# A helical minibinder against a nucleotidyl transferase domain

An aspartate on a β-strand stands out at this site, its carboxylate lying among other acids beside a hydrophobic patch. It belongs to our target, a polymerase nucleotidyl transferase domain-containing protein from Verrucomicrobiota. Every structure and binding effect here is computed, not measured.

Target sequence: MTDLIQQKRDAVSAACREFRVGRLEIFGSAARGDFDAQKSDLDFVASFLPPLHPGVADRFLGLAEALEQIFARPVDLLTESMLRNPVLREEVNRDRTPIYEHRGPETVA

Starting binder, 84 residues: RRRRRKLIIEFLIELIKEEVLGVIKEKPNFSEGEKEIIKKAMKELKKFKDDFEDEDGSRRTQRKKLKEFLKNFQELIKKLEKKR

That aspartate is target Asp76, and binder Arg4, Arg5 and Arg59 initially form salt bridges with it. The binder's helix 1 runs across target Leu88, Met82 and Phe60 toward the loop at Gly55, while helix 3 faces target Asp58, Leu61, Glu65 and Glu68. Each design mutates the template, meaning the best binder so far.

## Design 1: p.Gln74His

When you put p.Gln74His into the binder, predicted affinity rises. Both glutamine and histidine at this helix 3 position hydrogen-bond to target Asp58. The stiffer imidazole may present its donor better, though the contacts show no difference. This becomes the template.

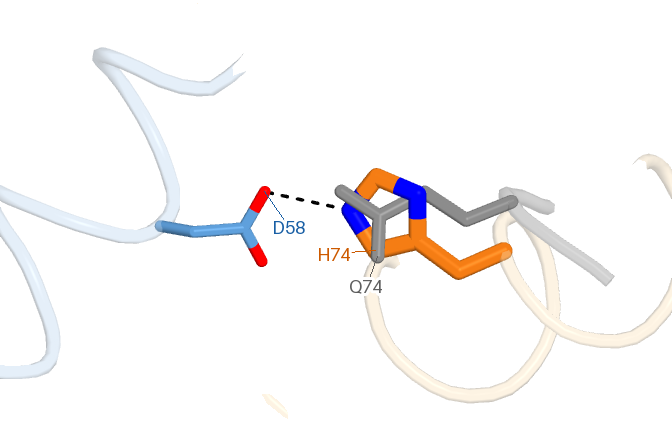
p.Gln74His beside target Asp58, with the old side chain gray, the new one orange and target residues blue. Throughout, dashed lines are the polar contacts of just the one model drawn; the text counts only contacts that most of the models share.

## Design 2: p.Leu66Lys, p.Leu70Met

In this binder, p.Leu66Lys with p.Leu70Met sharply reduces predicted binding. In the template's helix 3, Leu66 grazes target Leu61, and Leu70 rests against target Ala57 and Asp58. The variant cannot be placed reliably. A charge at a greasy position could be responsible, as could the more flexible methionine. The template stays.

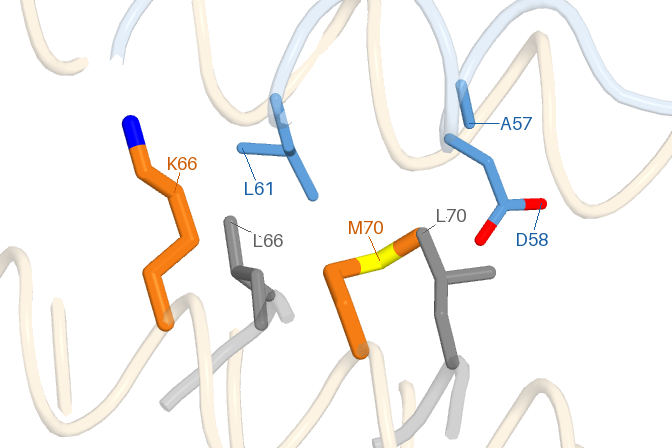
p.Leu66Lys and p.Leu70Met laid onto the template's pose, near target Ala57, Asp58 and Leu61.

## Design 3: p.Phe11Leu, p.Glu19Asp

Summary for p.Phe11Leu with p.Glu19Asp: a predicted improvement. On helix 1, Leu11 keeps phenylalanine's contact with target Met82 but drops Ser81. Glu19 had one hydrogen bond, to the backbone of target Gly55. The shorter Asp19 bonds to the backbone of Gly55, Val56 and Ala57, and also to His53.

A carboxylate suits the exposed amides at the start of a helix, and this capping plausibly outweighs the repulsion from nearby target Asp58. Neither mutation is tested alone, and both carry forward.

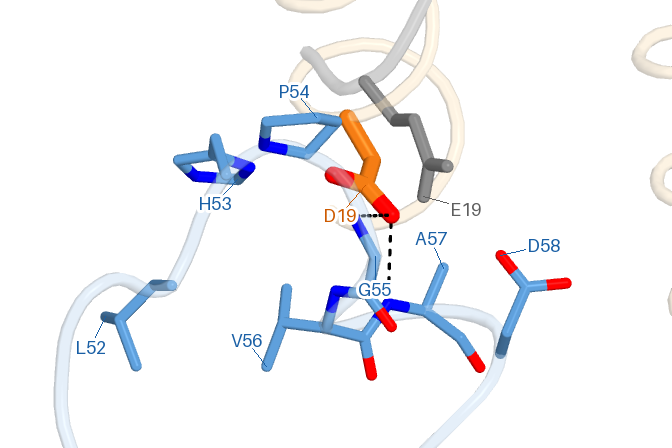
p.Glu19Asp against the target stretch from Leu52 to Asp58.

## Design 4: p.Leu12Phe, p.Glu18Thr

The modeled complex suggests that p.Leu12Phe with p.Glu18Thr greatly loosens binding. Leu12 touches target Phe60, whereas Phe12 also reaches Ala57 and Leu61, and Thr18 sits more firmly against target His53. However, binder Leu15 loses target Phe60 and binder Ile16 loses Ala57, so the ring may be displacing its neighbors. Neither mutation is kept.

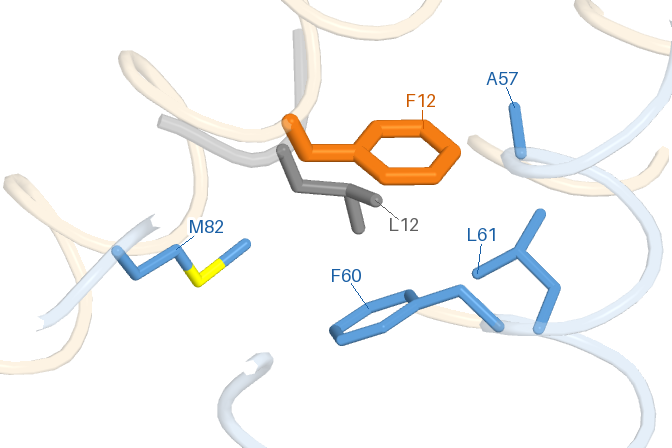
p.Leu12Phe among target Ala57, Phe60, Leu61 and Met82.

## Design 5: p.Leu7His, p.Leu70Arg, p.His74Lys

When you put p.Leu7His, p.Leu70Arg and p.His74Lys into the binder, predicted affinity falls steeply. The template's Leu7 lies against target Asn85 and Leu88, Leu70 covers target Ala57, and His74 bonds to target Asp58. Two cations near that acid look attractive, but no dependable complex emerges. Losing two hydrophobic contacts may cost too much, and the template stands.

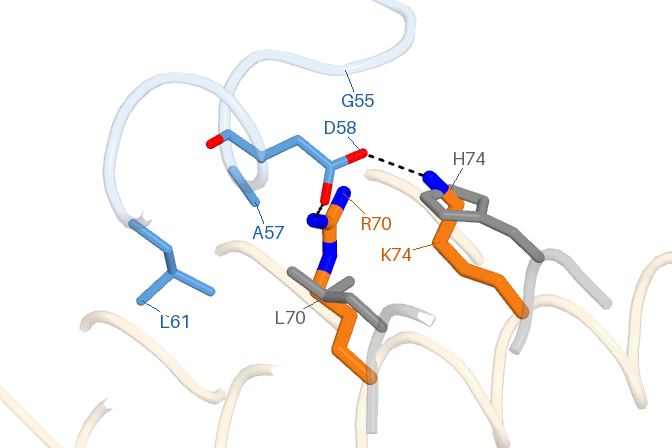
p.Leu70Arg and p.His74Lys near target Gly55, Ala57, Asp58 and Leu61.

## Design 6: p.Leu7Ile, p.Leu11Arg, p.Leu66Ile

In this binder, p.Leu7Ile, p.Leu11Arg and p.Leu66Ile together strongly reduce predicted binding. Ile7 only skims target Asn85 and Leu88, which leucine covered. Arg11 still meets target Met82 but brings its charge close to target Arg84. Ile66 gains contact with target Leu61, apparently too little to offset the repulsion and looser fit. All three are dropped.

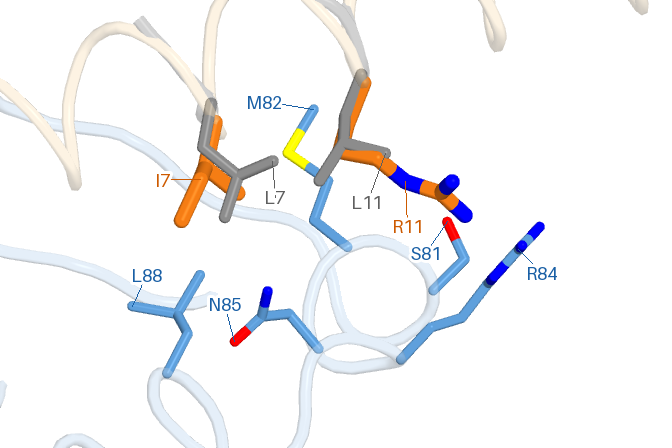
p.Leu7Ile and p.Leu11Arg near target Met82, Arg84, Asn85 and Leu88.

## Design 7: p.Leu7Ile, p.Asp19Ile

Summary for p.Leu7Ile with p.Asp19Ile: a large predicted setback. The binder no longer docks convincingly. Isoleucine's side chain cannot accept the hydrogen bonds Asp19 takes from the target backbone, a likely cause, though Ile7 may again fit poorly at target Leu88. We keep the template.

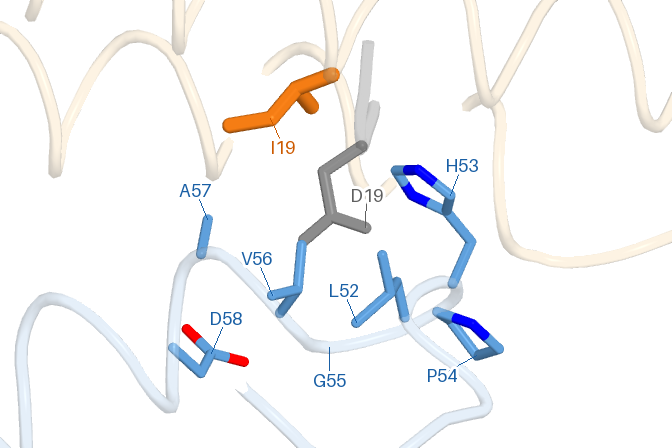
p.Asp19Ile beside target residues Leu52 to Asp58.

## Design 8: p.Leu11Gly, p.Arg59Met

The modeled complex suggests that p.Leu11Gly with p.Arg59Met leaves binding about the same. Gly11 gives up most of the contact with target Met82, and Met59, on helix 3, loses arginine's salt bridges to target Asp41 and Asp76. Binder Arg5 picks up Asp76, which may compensate. The template is unchanged.

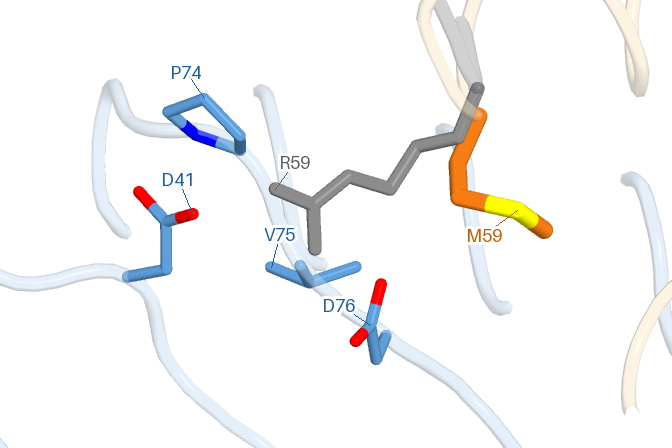
p.Arg59Met near target Asp41, Pro74, Val75 and Asp76.

## Design 9: p.Arg3Glu

When you put p.Arg3Glu into the binder, predicted affinity holds. Neither side chain, near the start of helix 1, makes lasting contact with the target, which probably explains why a charge reversal passes unnoticed. Arg3 stays.

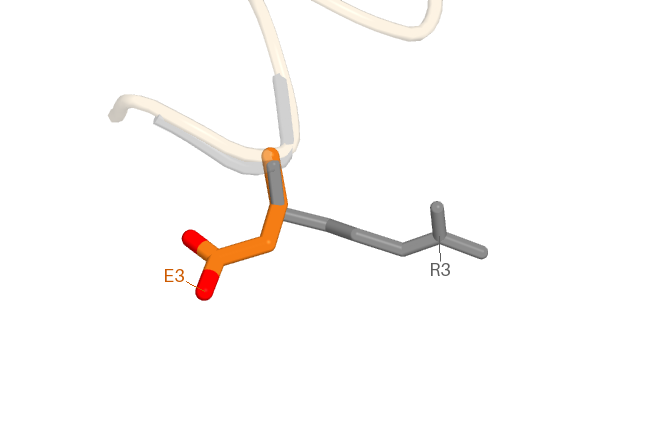
p.Arg3Glu, with no target residue close enough to draw.

## Design 10: p.Leu12Gln, p.Asp19Ser

In this binder, p.Leu12Gln with p.Asp19Ser reduces predicted binding. Gln12 still touches target Phe60, but offers the ring a more polar partner than leucine. Ser19 retains only a contact with target Ala57, losing all of aspartate's hydrogen bonds. Either could contribute, and neither is retained.

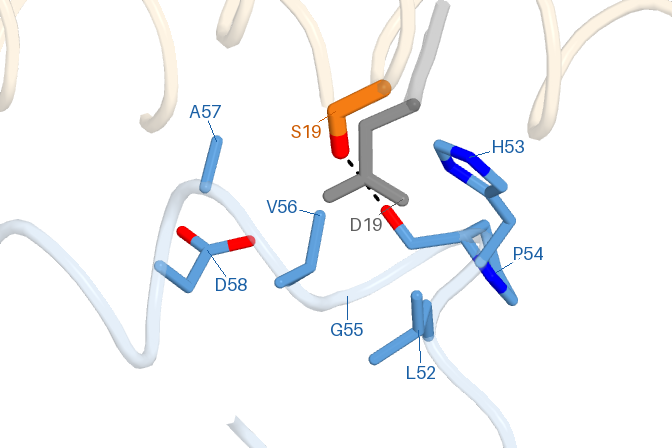
p.Asp19Ser alongside target Leu52 through Asp58.

## Design 11: p.Asp19Ser, p.Val23Thr, p.Leu70Trp

Summary for p.Asp19Ser, p.Val23Thr and p.Leu70Trp: a severe predicted setback. No trustworthy binding mode remains. The capping carboxylate is gone, threonine replaces a valine that touched target Pro54, and tryptophan may be too bulky for leucine's place against target Ala57 and Asp58. The template stays.

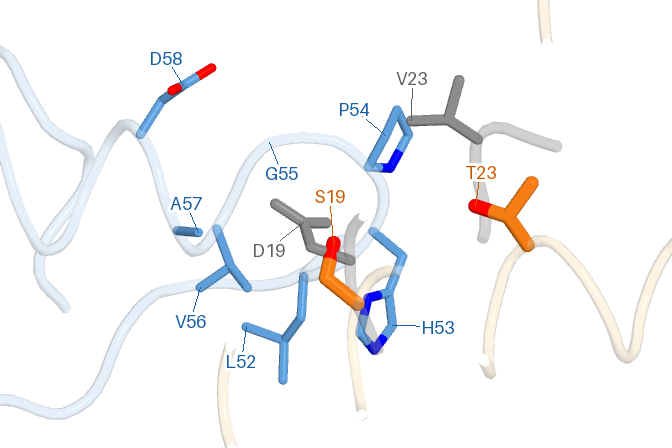
p.Asp19Ser and p.Val23Thr near target Leu52 to Asp58.

## Design 12: p.Gly22Val, p.Val23Thr, p.Glu26Gln

The modeled complex suggests that p.Gly22Val, p.Val23Thr and p.Glu26Gln together tighten binding. Further along helix 1, Val22 lies against target His53 and Pro54, where glycine offered nothing. Thr23 eases away from Pro54, and Gln26 keeps glutamate's contact with it. The new nonpolar surface against two rings is a plausible explanation, though not isolated. All three enter the template.

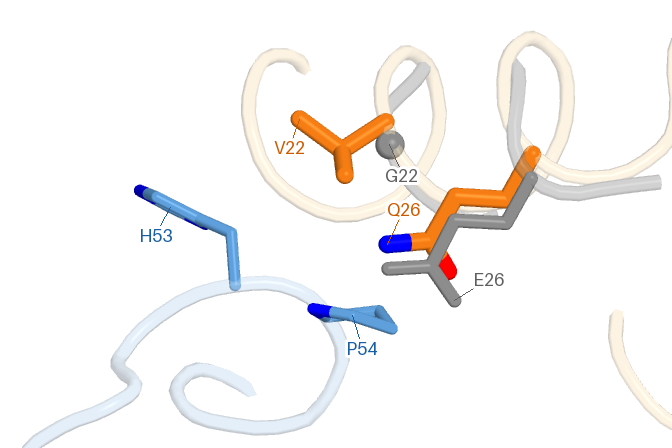
p.Gly22Val and p.Glu26Gln beside target His53 and Pro54.

## Design 13: p.Lys67Asn

When you put p.Lys67Asn into the binder, predicted affinity hardly moves. This helix 3 position trades a salt bridge with target Glu65 for contact with target Leu61. Binder Arg60 takes over Glu65, perhaps covering the loss. Lys67 remains.

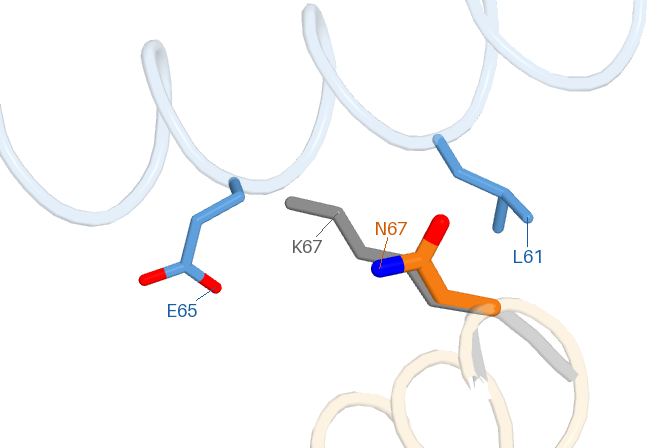
p.Lys67Asn near target Leu61 and Glu65.

## Design 14: p.Arg59Glu, p.Leu66Ile

In this binder, p.Arg59Glu with p.Leu66Ile greatly reduces predicted binding. Arg59 bridged target Asp41 and Asp76, whereas Glu59 has no stable partner, and binder Arg60 and Arg63 also lose contacts. Ile66, like leucine, just brushes target Leu61. Since methionine at 59 was tolerated, charge repulsion is a better explanation than the missing bridges, although Ile66 may share the blame. Both are discarded.

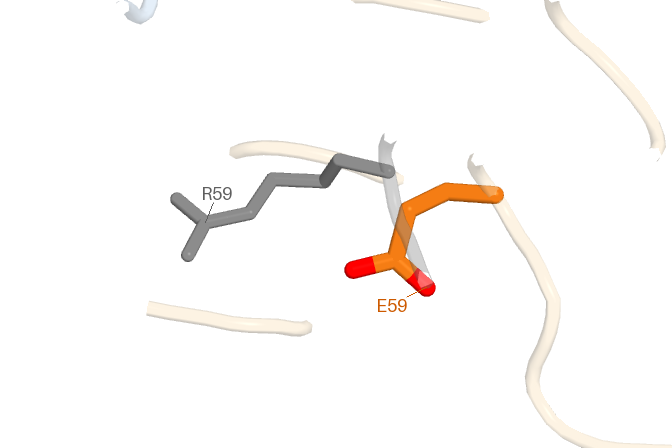
p.Arg59Glu, with the old binder laid onto the new pose and no target residue close enough to draw.

## Design 15: p.Glu10Lys, p.Leu80Phe

Summary for p.Glu10Lys with p.Leu80Phe: a predicted improvement. Neither position 10 on helix 1 nor position 80 on helix 3 holds onto the target, before or after, so the contacts do not explain it. Added positive charge near an acidic site, or altered packing within the binder, might. Both carry forward.

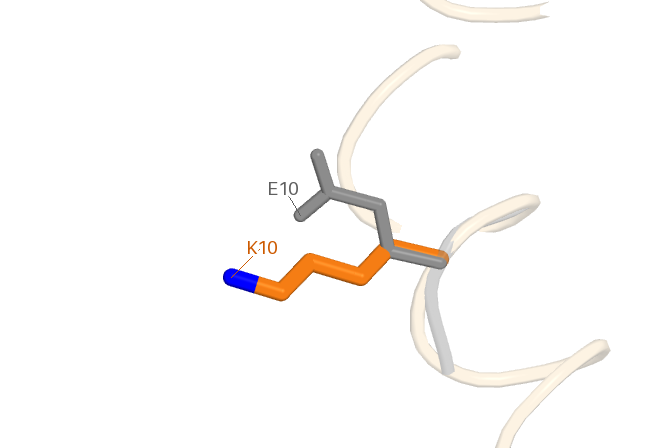
p.Glu10Lys, with no target residue near enough to show.

## Design 16: p.Asp19Val, p.Leu70Arg

The modeled complex suggests that p.Asp19Val with p.Leu70Arg loosens binding drastically. The binder's placement becomes uncertain. Valine cannot cap the target helix as Asp19 does, and arginine puts a charge where Leu70 covered target Ala57. Their effects cannot be separated, and the template stands.

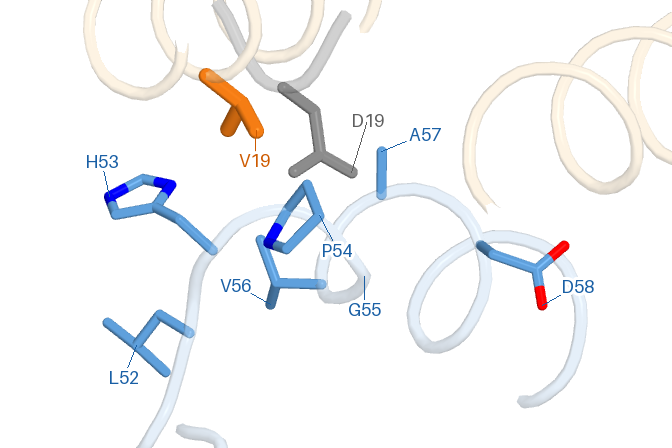
p.Asp19Val next to target Leu52 through Asp58.

## Design 17: p.Ile16Val, p.Ser31Thr

When you put p.Ile16Val and p.Ser31Thr into the binder, predicted affinity is essentially unchanged. Val16 touches target Ala57 just as isoleucine does, suggesting the extra carbon is dispensable. Loop position 31 makes no lasting target contact either way. Neither is adopted.

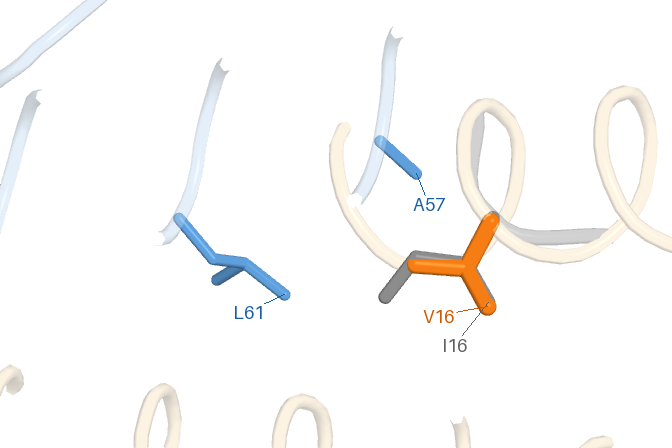
p.Ile16Val near target Ala57 and Leu61.

## What this target wants

The best binder is design 15, which accumulates the mutations of designs 1, 3, 12 and 15. It is predicted to bind far better than the start, with a confidently modeled interface.

Final sequence: RRRRRKLIIKLLIELIKEDVLVTIKQKPNFSEGEKEIIKKAMKELKKFKDDFEDEDGSRRTQRKKLKEFLKNFHELIKKFEKKR

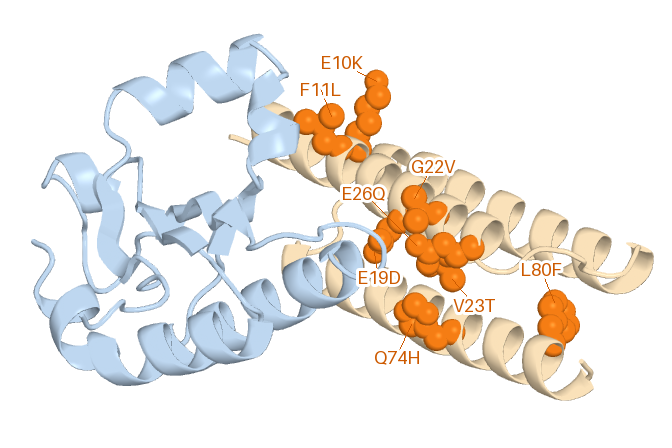
The final complex, with the target pale blue, the binder pale orange and side chains that differ from the start as orange spheres.

The predictions favor aspartate at binder position 19, accepting hydrogen bonds from target His53 and the Gly55–Ala57 backbone, with a small hydrophobe at 22 against target His53 and Pro54. Every design replacing Asp19 fares worse, though each carries other mutations.

Along helix 1, they favor aliphatic side chains at 7, 8, 11, 12, 15 and 16, covering target Leu88, Leu78, Met82, Phe60, Val56 and Ala57. On helix 3, they favor Leu70 over target Ala57 and histidine at 74 for target Asp58, the only gain traced to a single mutation.

Around the edge, binder Arg4, Arg5 and Arg59 meet target Asp41, Asp43, Asp76 and Glu91, while binder Arg63 and Lys67 meet target Glu68 and Glu65. The bridges from 59 and 67 appear expendable when another arginine can step in.

Judging from combined mutations, the predictions argue against an acid at 59, a cation at 11, a bulky or polar residue at 12, and replacing the leucines at 7, 66 and 70.